User: What surface does this nanobody cover on its target, a DUF3253 domain-containing protein from Kushneria?

Target: MSDVSEHAIADTLMALAHRRGRDKSFCPSEAARTLFDESHWREHMADVRQVAADLARQGRLDMLSRGSLLSPDVAHSGPIRLRLC

Starting nanobody: QVKLQQSGGGLVQPGGSLRLSCAASESIADIHATGWYRQAPGNQRELVATILGSGTTIYADSVKGRFTISRDNAKNTVYLQMNNLEPGDTAVYYCNLIYLGPEPGNDEYWGQGTQVTVSS

Backbone model:
Amino acid sequence: MSDVSEHAIADTLMALAHRRGRDKSFCPSEAARTLFDESHWREHMADVRQVAADLARQGRLDMLSRGSLLSPDVAHSGPIRLRLC
Amino acid sequence: QVKLQQSGGGLVQPGGSLRLSCAASESIADIHATGWYRQAPGNQRELVATILGSGTTIYADSVKGRFTISRDNAKNTVYLQMNNLEPGDTAVYYCNLIYLGPEPGNDEYWGQGTQVTVSS
């Protein structure tokens, strides 16, 4: 993943978080759908999840599964949601 | 409703240059992202370049070093400078604007497209 794409993903995740506020969570796929075309956004989801975890390590986002806070340092399979801290 | 007016396409020889413009009918100061996509006959539309409100840019690998996206908020216009054009760049080019909202689903606006043809 290039530094430019990583920066764009981070900017988009934080913009989504701020638009939704602390009261709402959002799906990481929204960032991929915003940055990449309909045919290619899924191939970027691993990068999006990695950037989301990095932001969570920095204390900027919460990662959630079914409403419960997740550690960014533990591998998670399955759907997650993100929320502004 | 935001309207996008595209201009600047045309026919050029390989190695040539074109500048595409995309003028918005309303302010682009608050957009999240704006970019250029292209579609050749028989293919799906693909990303060419995007610039975020922050100034961060993304380019498709096939155009890096040859194409430059920029924006002029005072003119509500987005530009794509295309240098060293190749026949593989032949496509209809579309610009878009994306605004983020407080609910899922983005407000996306698209231009009508402009043809770029690279042929000797």
């Amino acid at each position: 993943m290039s530094d430019v794409s990583e920066h764009a993903i981070a900017d988009t995740l934080m913009a989504l978080a701020h638009r939704r506020g602390r009261d709402k969570s959002f799906c990481p796929s929204e960032a991929a759908r915003t940055l990449f075309d309909e045919s290619h956004w899924r191939e970027h989801m691993a990068d999006v999840r990695q950037v989301a975890a990095d932001l969570a390590r920095q204390g900027r986002l919460d990662m959630l599964s079914r409403g419960s806070l997740l550690s960014p340092d533990v591998a998670h399979s399955g759907p997650i949601r993100l929320r502004l801290c | 409703q935001v309207k996008l007016q595209q201009s600047g396409g045309g026919l050029v020889q390989p190695g040539g240059s074109l500048r595409l413009s995309c003028a918005a009918s309303e302010s682009i100061a608050d957009i999240h992202a704006t970019g250029w996509y292209r579609q050749a006959p028989g293919n799906q539309r693909e990303l060419v370049a995007t610039i975020l409100g922050s100034g961060t840019t993304i380019y498709a690998d096939s155009v890096k070093g040859r194409f430059t996206i920029s924006r002029d908020n005072a003119k509500n216009t987005v530009y794509l400078q295309m240098n060293n054009l190749e026949p593989g760049d032949t496509a209809v080019y579309y610009c878009n604007l994306i605004y983020l909202g407080p609910e899922p689903g983005n407000d996306e606006y698209w231009g009508q497209g402009t043809q770029v043809t690279v042929s000797s």

Model: It covers a largely helical patch, where the target's A8, A15, L16 and L35 offer nonpolar surface among the charged D11, R20, K24 and D37. Numbering runs sequentially along each chain, without an antibody scheme. Every structure and outcome here is computed, and nothing is measured in a lab.

User: Is binding impaired by P104D, in the binder's CDR3?

Model: Yes, it is predicted to be severely impaired. P104 only grazes the target's R20 and E30, and the variant has no reliable placement. Such faint contacts don't explain the loss, and the starting sequence remains the working design.

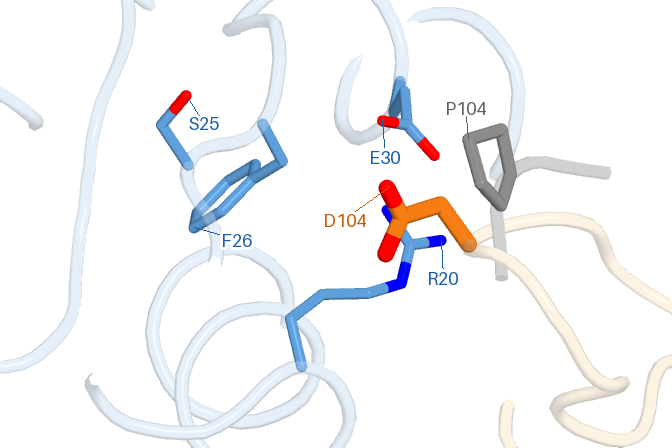
P104D overlaid on the earlier pose near target R20 and E30, with the old side chain gray, the new one orange and target residues blue. Dashes in these pictures mark polar contacts in a single prediction; the discussion ignores those that don't recur across predictions.

User: Do H32R in CDR1 and L52H in CDR2 improve complementarity with the target?

Model: No, predicted binding worsens sharply. H32 hydrogen-bonds to target T12, while L52 rests against target A8 and L35. The variant finds no dependable pose. A longer charged side chain or a polar ring on that nonpolar patch could be responsible, and neither is kept.

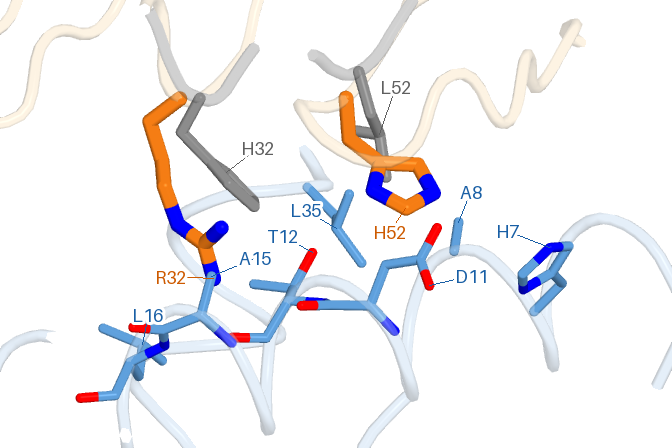
H32R and L52H overlaid on the earlier pose near target A8, D11, T12 and L35.

User: True or false: P104S with G105L would cost the binder some binding.

Model: True, binding is predicted to fall, so both are dropped. These CDR3 residues originally just brush the target's R20 and E30, and afterward the pose is uncertain. Replacing proline and glycine together may alter the loop's shape.

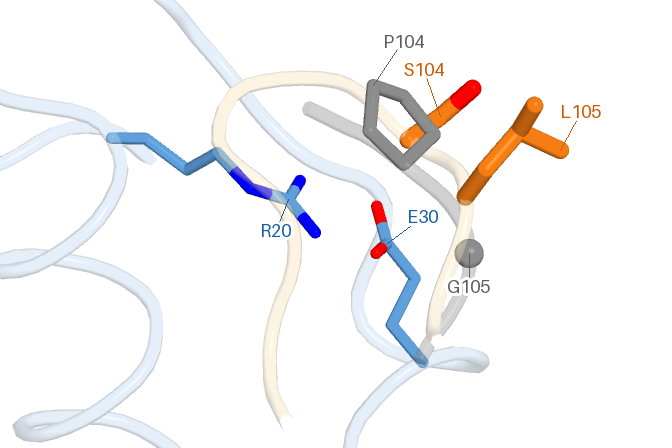
P104S and G105L beside target R20 and E30.

User: Consider L52Y with L100Q in CDR3. Does the pair raise, lower or preserve binding?

Model: It lowers predicted binding greatly and is discarded. L52 covers target A8 and L35, and L100 covers target A15 and L16. No trustworthy complex emerges once one leucine becomes bulkier and the other polar, perhaps because both nonpolar contacts suffer.

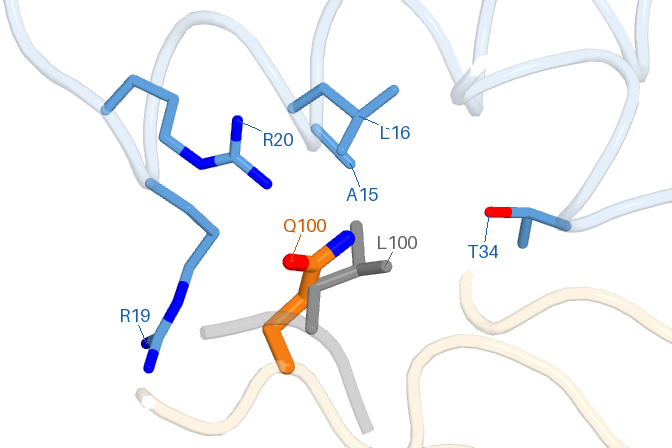
L100Q overlaid on the earlier pose near target A15, L16 and R19.

User: Is binding impaired by T56I in CDR2 with I98V in CDR3?

Model: Yes, heavily in the prediction. T56 lies against target H7 and A8 and hydrogen-bonds to D11, a bond isoleucine's side chain cannot make. Valine also shortens the residue touching target T34. Either might explain why the variant cannot be placed reliably, and neither stays.

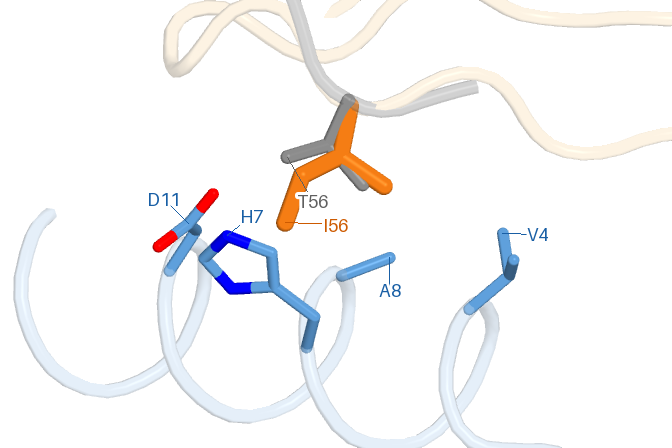
T56I overlaid on the earlier pose near target H7, A8 and D11.

User: Does I58P, in CDR2, improve complementarity?

Model: Yes, predicted binding improves, and I58P enters the working design. Isoleucine sits against target A8 and L35, whereas proline meets V4 and H7 in a shifted pose. The binder's framework gains contacts: Y37 hydrogen-bonds to the backbone of target L35 and touches F36, and Q44 bonds to target E43. Binder H32, Y37 and L52 give up packing against T12, D37 and L35, respectively. The compact ring may favor a better seating overall.

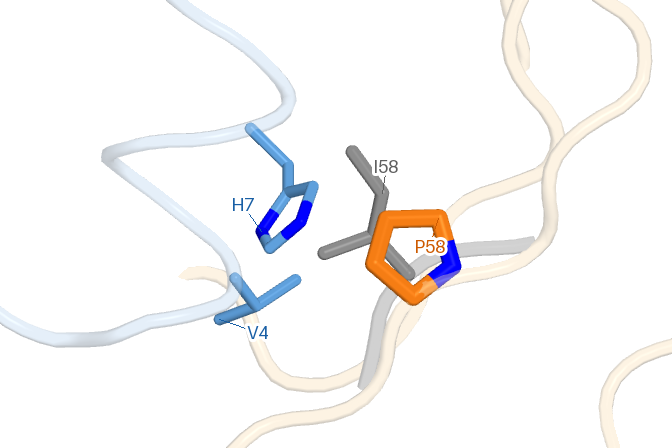
I58P beside target V4 and H7, with the old binder overlaid on the new pose.

User: True or false: G101L with P102T, in CDR3, would cost some binding.

Model: True, a large loss is predicted, and the pair is set aside. In the working design both residues skim target R19, and P102 also skims R20. The variant has no settled pose. Glycine's flexibility and proline's rigidity may matter more here than their contacts.

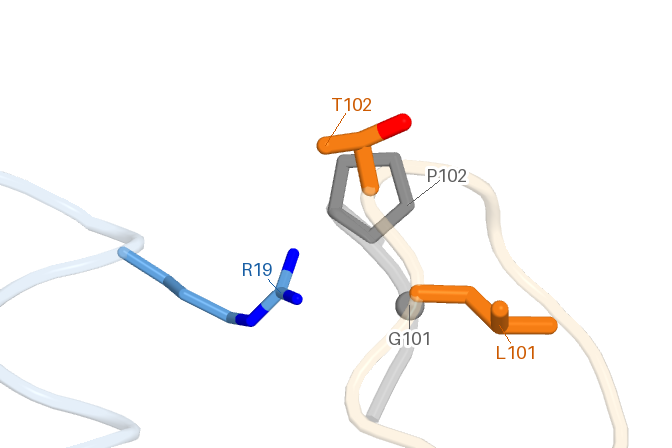
G101L and P102T near target R19.

User: Consider P104D again, now with N106Q in CDR3. Is binding raised, lowered or preserved?

Model: It is raised in the prediction, and both join the working design. P104 leans on target R20 and N106 hydrogen-bonds to target T34, yet neither replacement keeps a steady contact. Elsewhere, binder H32 switches its hydrogen bond from T12 to D11, and the backbones of G53 and G101 bond to target D11 and R19, respectively. Binder S54 loses its bond to D11, and I98 its contact with L35.

The benefit therefore looks indirect. P104D fares badly alone in the first step, so its effect seems to depend on N106Q, I58P or both.

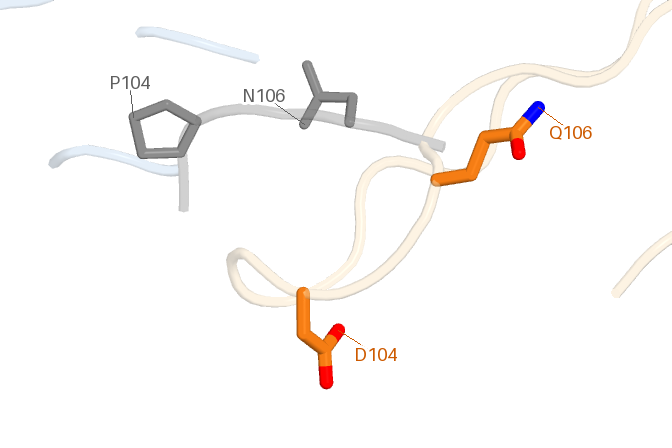
P104D and N106Q, with the old binder overlaid on the new pose and no target residue close enough to draw.

User: Is binding impaired by H32F with I98V?

Model: Yes, the predicted damage is large, so neither is kept. Phenylalanine cannot reproduce H32's hydrogen bond to target D11, and valine has less reach toward target T34 than I98. The pose becomes unreliable, with no way to divide the blame.

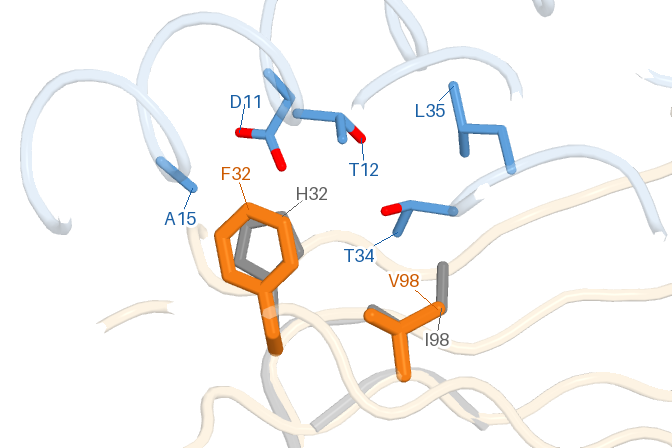
H32F and I98V overlaid on the earlier pose near target D11, A15 and T34.

User: Do Y59W in CDR2 and E103Y in CDR3 improve complementarity?

Model: No, modelled binding is much worse, and both are dropped. Y59 hardly reaches target V4, but E103 lies along target R19 and forms a salt bridge with R20. Losing that negative charge is a plausible reason no convincing pose forms, though the larger tryptophan may contribute.

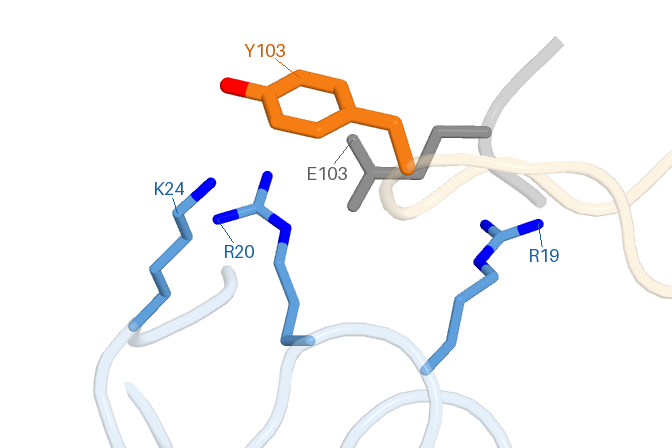
E103Y overlaid on the earlier pose near target R19, R20 and K24.

User: True or false: T50A with L52Y, both in CDR2, would cost some binding.

Model: True, much of the predicted binding goes, and the working design stands. T50 only brushes target V4, while L52 now nestles against target H7, A8 and D11. As in the earlier step containing L52Y, the binder has no dependable placement. Tyrosine may be too large here, although it is never tested alone.

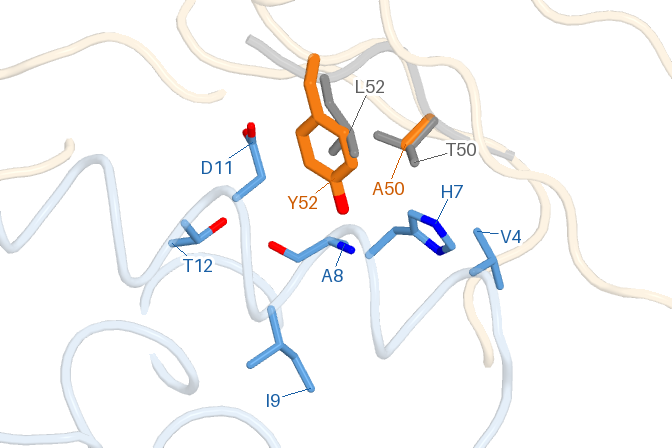
T50A and L52Y overlaid on the earlier pose near target V4, H7, A8 and D11.

User: Consider H32Y with G53L in CDR2. Is binding raised, lowered or preserved?

Model: It is lowered steeply in the prediction, so neither carries forward. H32's side chain and G53's backbone both hydrogen-bond to target D11. The variant's pose is unresolved, possibly because larger residues crowd the approach to that aspartate.

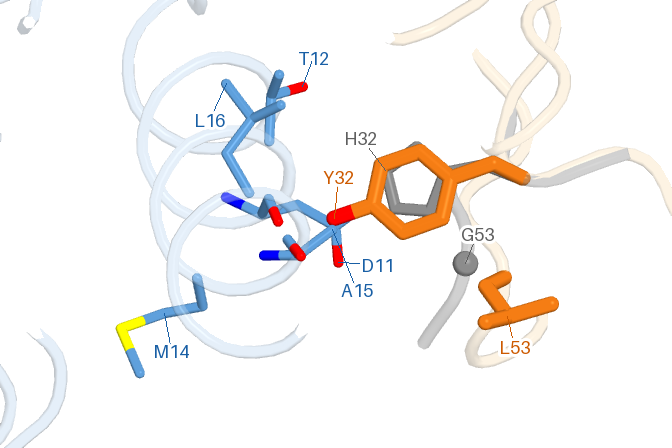
H32Y and G53L overlaid on the earlier pose near target D11, T12 and A15.

User: Is binding impaired by S54N in CDR2 with E108H in CDR3?

Model: Not at all; it is predicted to be enhanced, and both enter the working design. S54 scarcely meets target D11, whereas N54 bonds to it through its backbone. E108 grazes target R33 and T34, whereas H108 hydrogen-bonds to R33's backbone and rests on T34. The pose shifts, and binder Q44 loses packing against E43. Asparagine may suit the turn and histidine may offer a useful donor, but their contributions cannot be separated.

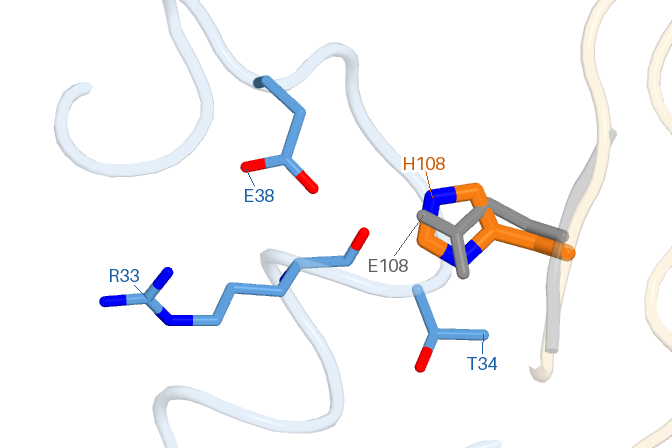
E108H beside target R33, T34 and E38.

User: Does L100Q alone improve complementarity?

Model: No, computed binding worsens greatly, so leucine stays. L100 lightly touches target A15, L16, R19 and T34. In a shifted pose, glutamine instead skims R19, R20 and E30. Leaving the nonpolar patch for charged neighbors suggests that even loose hydrophobic contact helps position the loop.

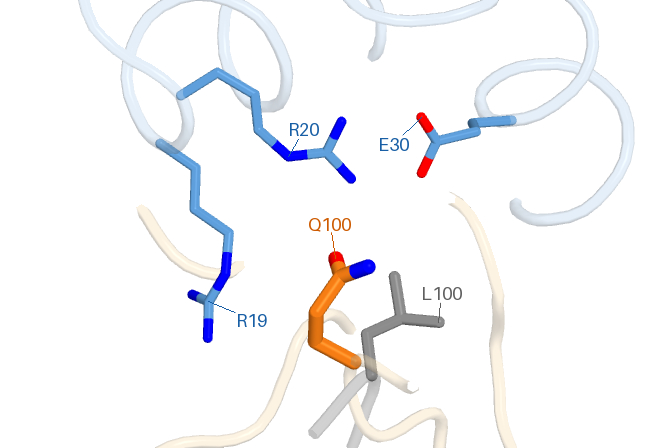
L100Q near target R19, R20 and E30, with the old binder overlaid on the new pose.

User: True or false: L100Y with G101S would cost some binding.

Model: True, the predicted loss is large, and both are discarded. Tyrosine presses against target A15 and R19 more than leucine does, and binder Y37 gains contact with target L35. However, the pose moves, and S101 only brushes R19, without G101's backbone hydrogen bond. The extra packing apparently does not compensate.

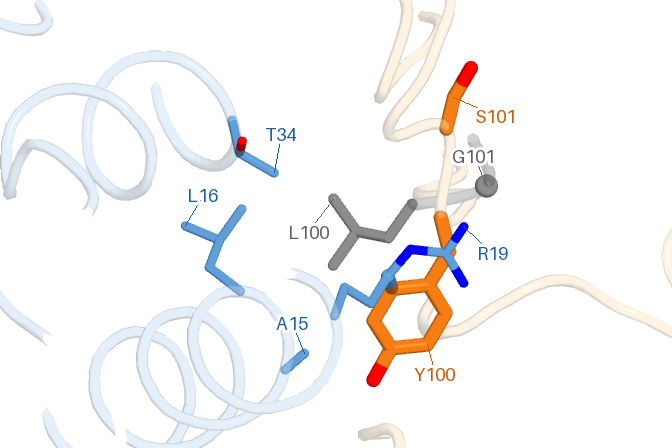
L100Y and G101S near target A15, L16, R19 and T34.

User: Consider G53R with P102Q. Is binding raised, lowered or preserved?

Model: It is lowered substantially in the prediction, and neither is kept. Despite its complementary charge, R53 merely grazes target D11, losing glycine's backbone bond. Q102 loses proline's faint contact with target R19. In the shifted pose, binder H32 touches D11 and bonds to T12, and Q44 regains packing against E43. As with leucine, a side chain at binder position 53 may obstruct the backbone's approach.

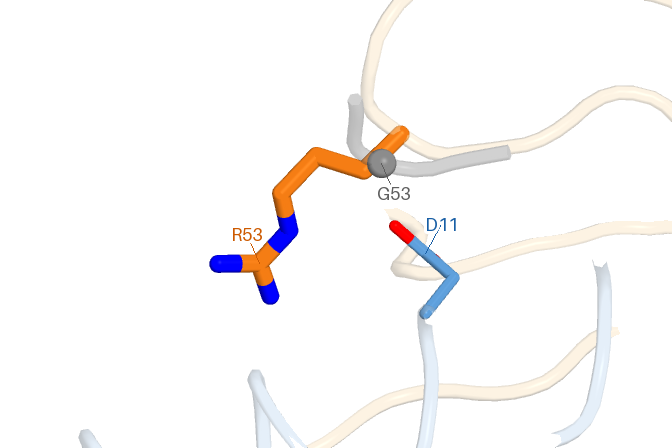
G53R beside target D11.

User: Which design comes out best, and what does this target want from a binder?

Model: The best carries S54N, I58P, P104D, N106Q and E108H. Its predicted binding is far better than the start's, with a confidently modelled interface.

Final nanobody: QVKLQQSGGGLVQPGGSLRLSCAASESIADIHATGWYRQAPGNQRELVATILGNGTTPYADSVKGRFTISRDNAKNTVYLQMNNLEPGDTAVYYCNLIYLGPEDGQDHYWGQGTQVTVSS

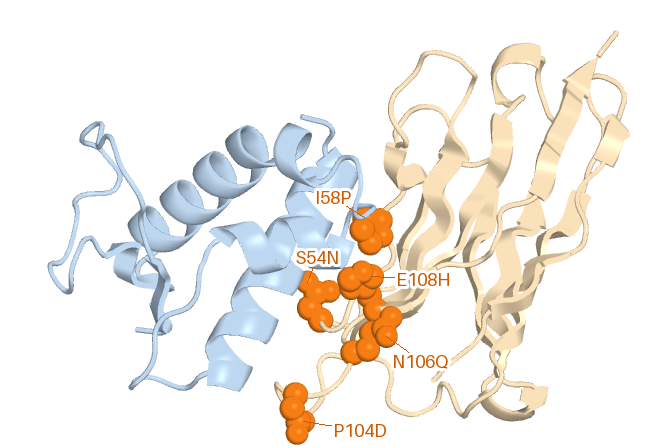
The final complex, with the target pale blue, the binder pale orange and the side chains that differ from the start as orange spheres.

The predictions favor hydrogen-bond donors around target D11, supplied by binder H32 and the backbones of G53 and N54. Beside them, modest nonpolar side chains suit the helix: L52 against H7 and A8, and L47 and P58 against V4. Target R19 and R20 are met by acids, with binder D107 pairing with R19 and E103 with R20, while G101's backbone also bonds to R19.

Along target R33 to D37, the predictions favor packing combined with bonds to the backbone. Binder I98 and H108 cover T34, H108 and Y37 bond to the backbones of R33 and L35, and framework R45 and W110 meet D37. Farther along, binder Q44 bonds to target E43.

The clearest thing to avoid is trading binder L100 for polar glutamine. The predictions also disfavor enlarging H32 or L52, replacing G53, G101 or P102, shortening I98 and removing E103's charge, though those warnings all come from paired changes.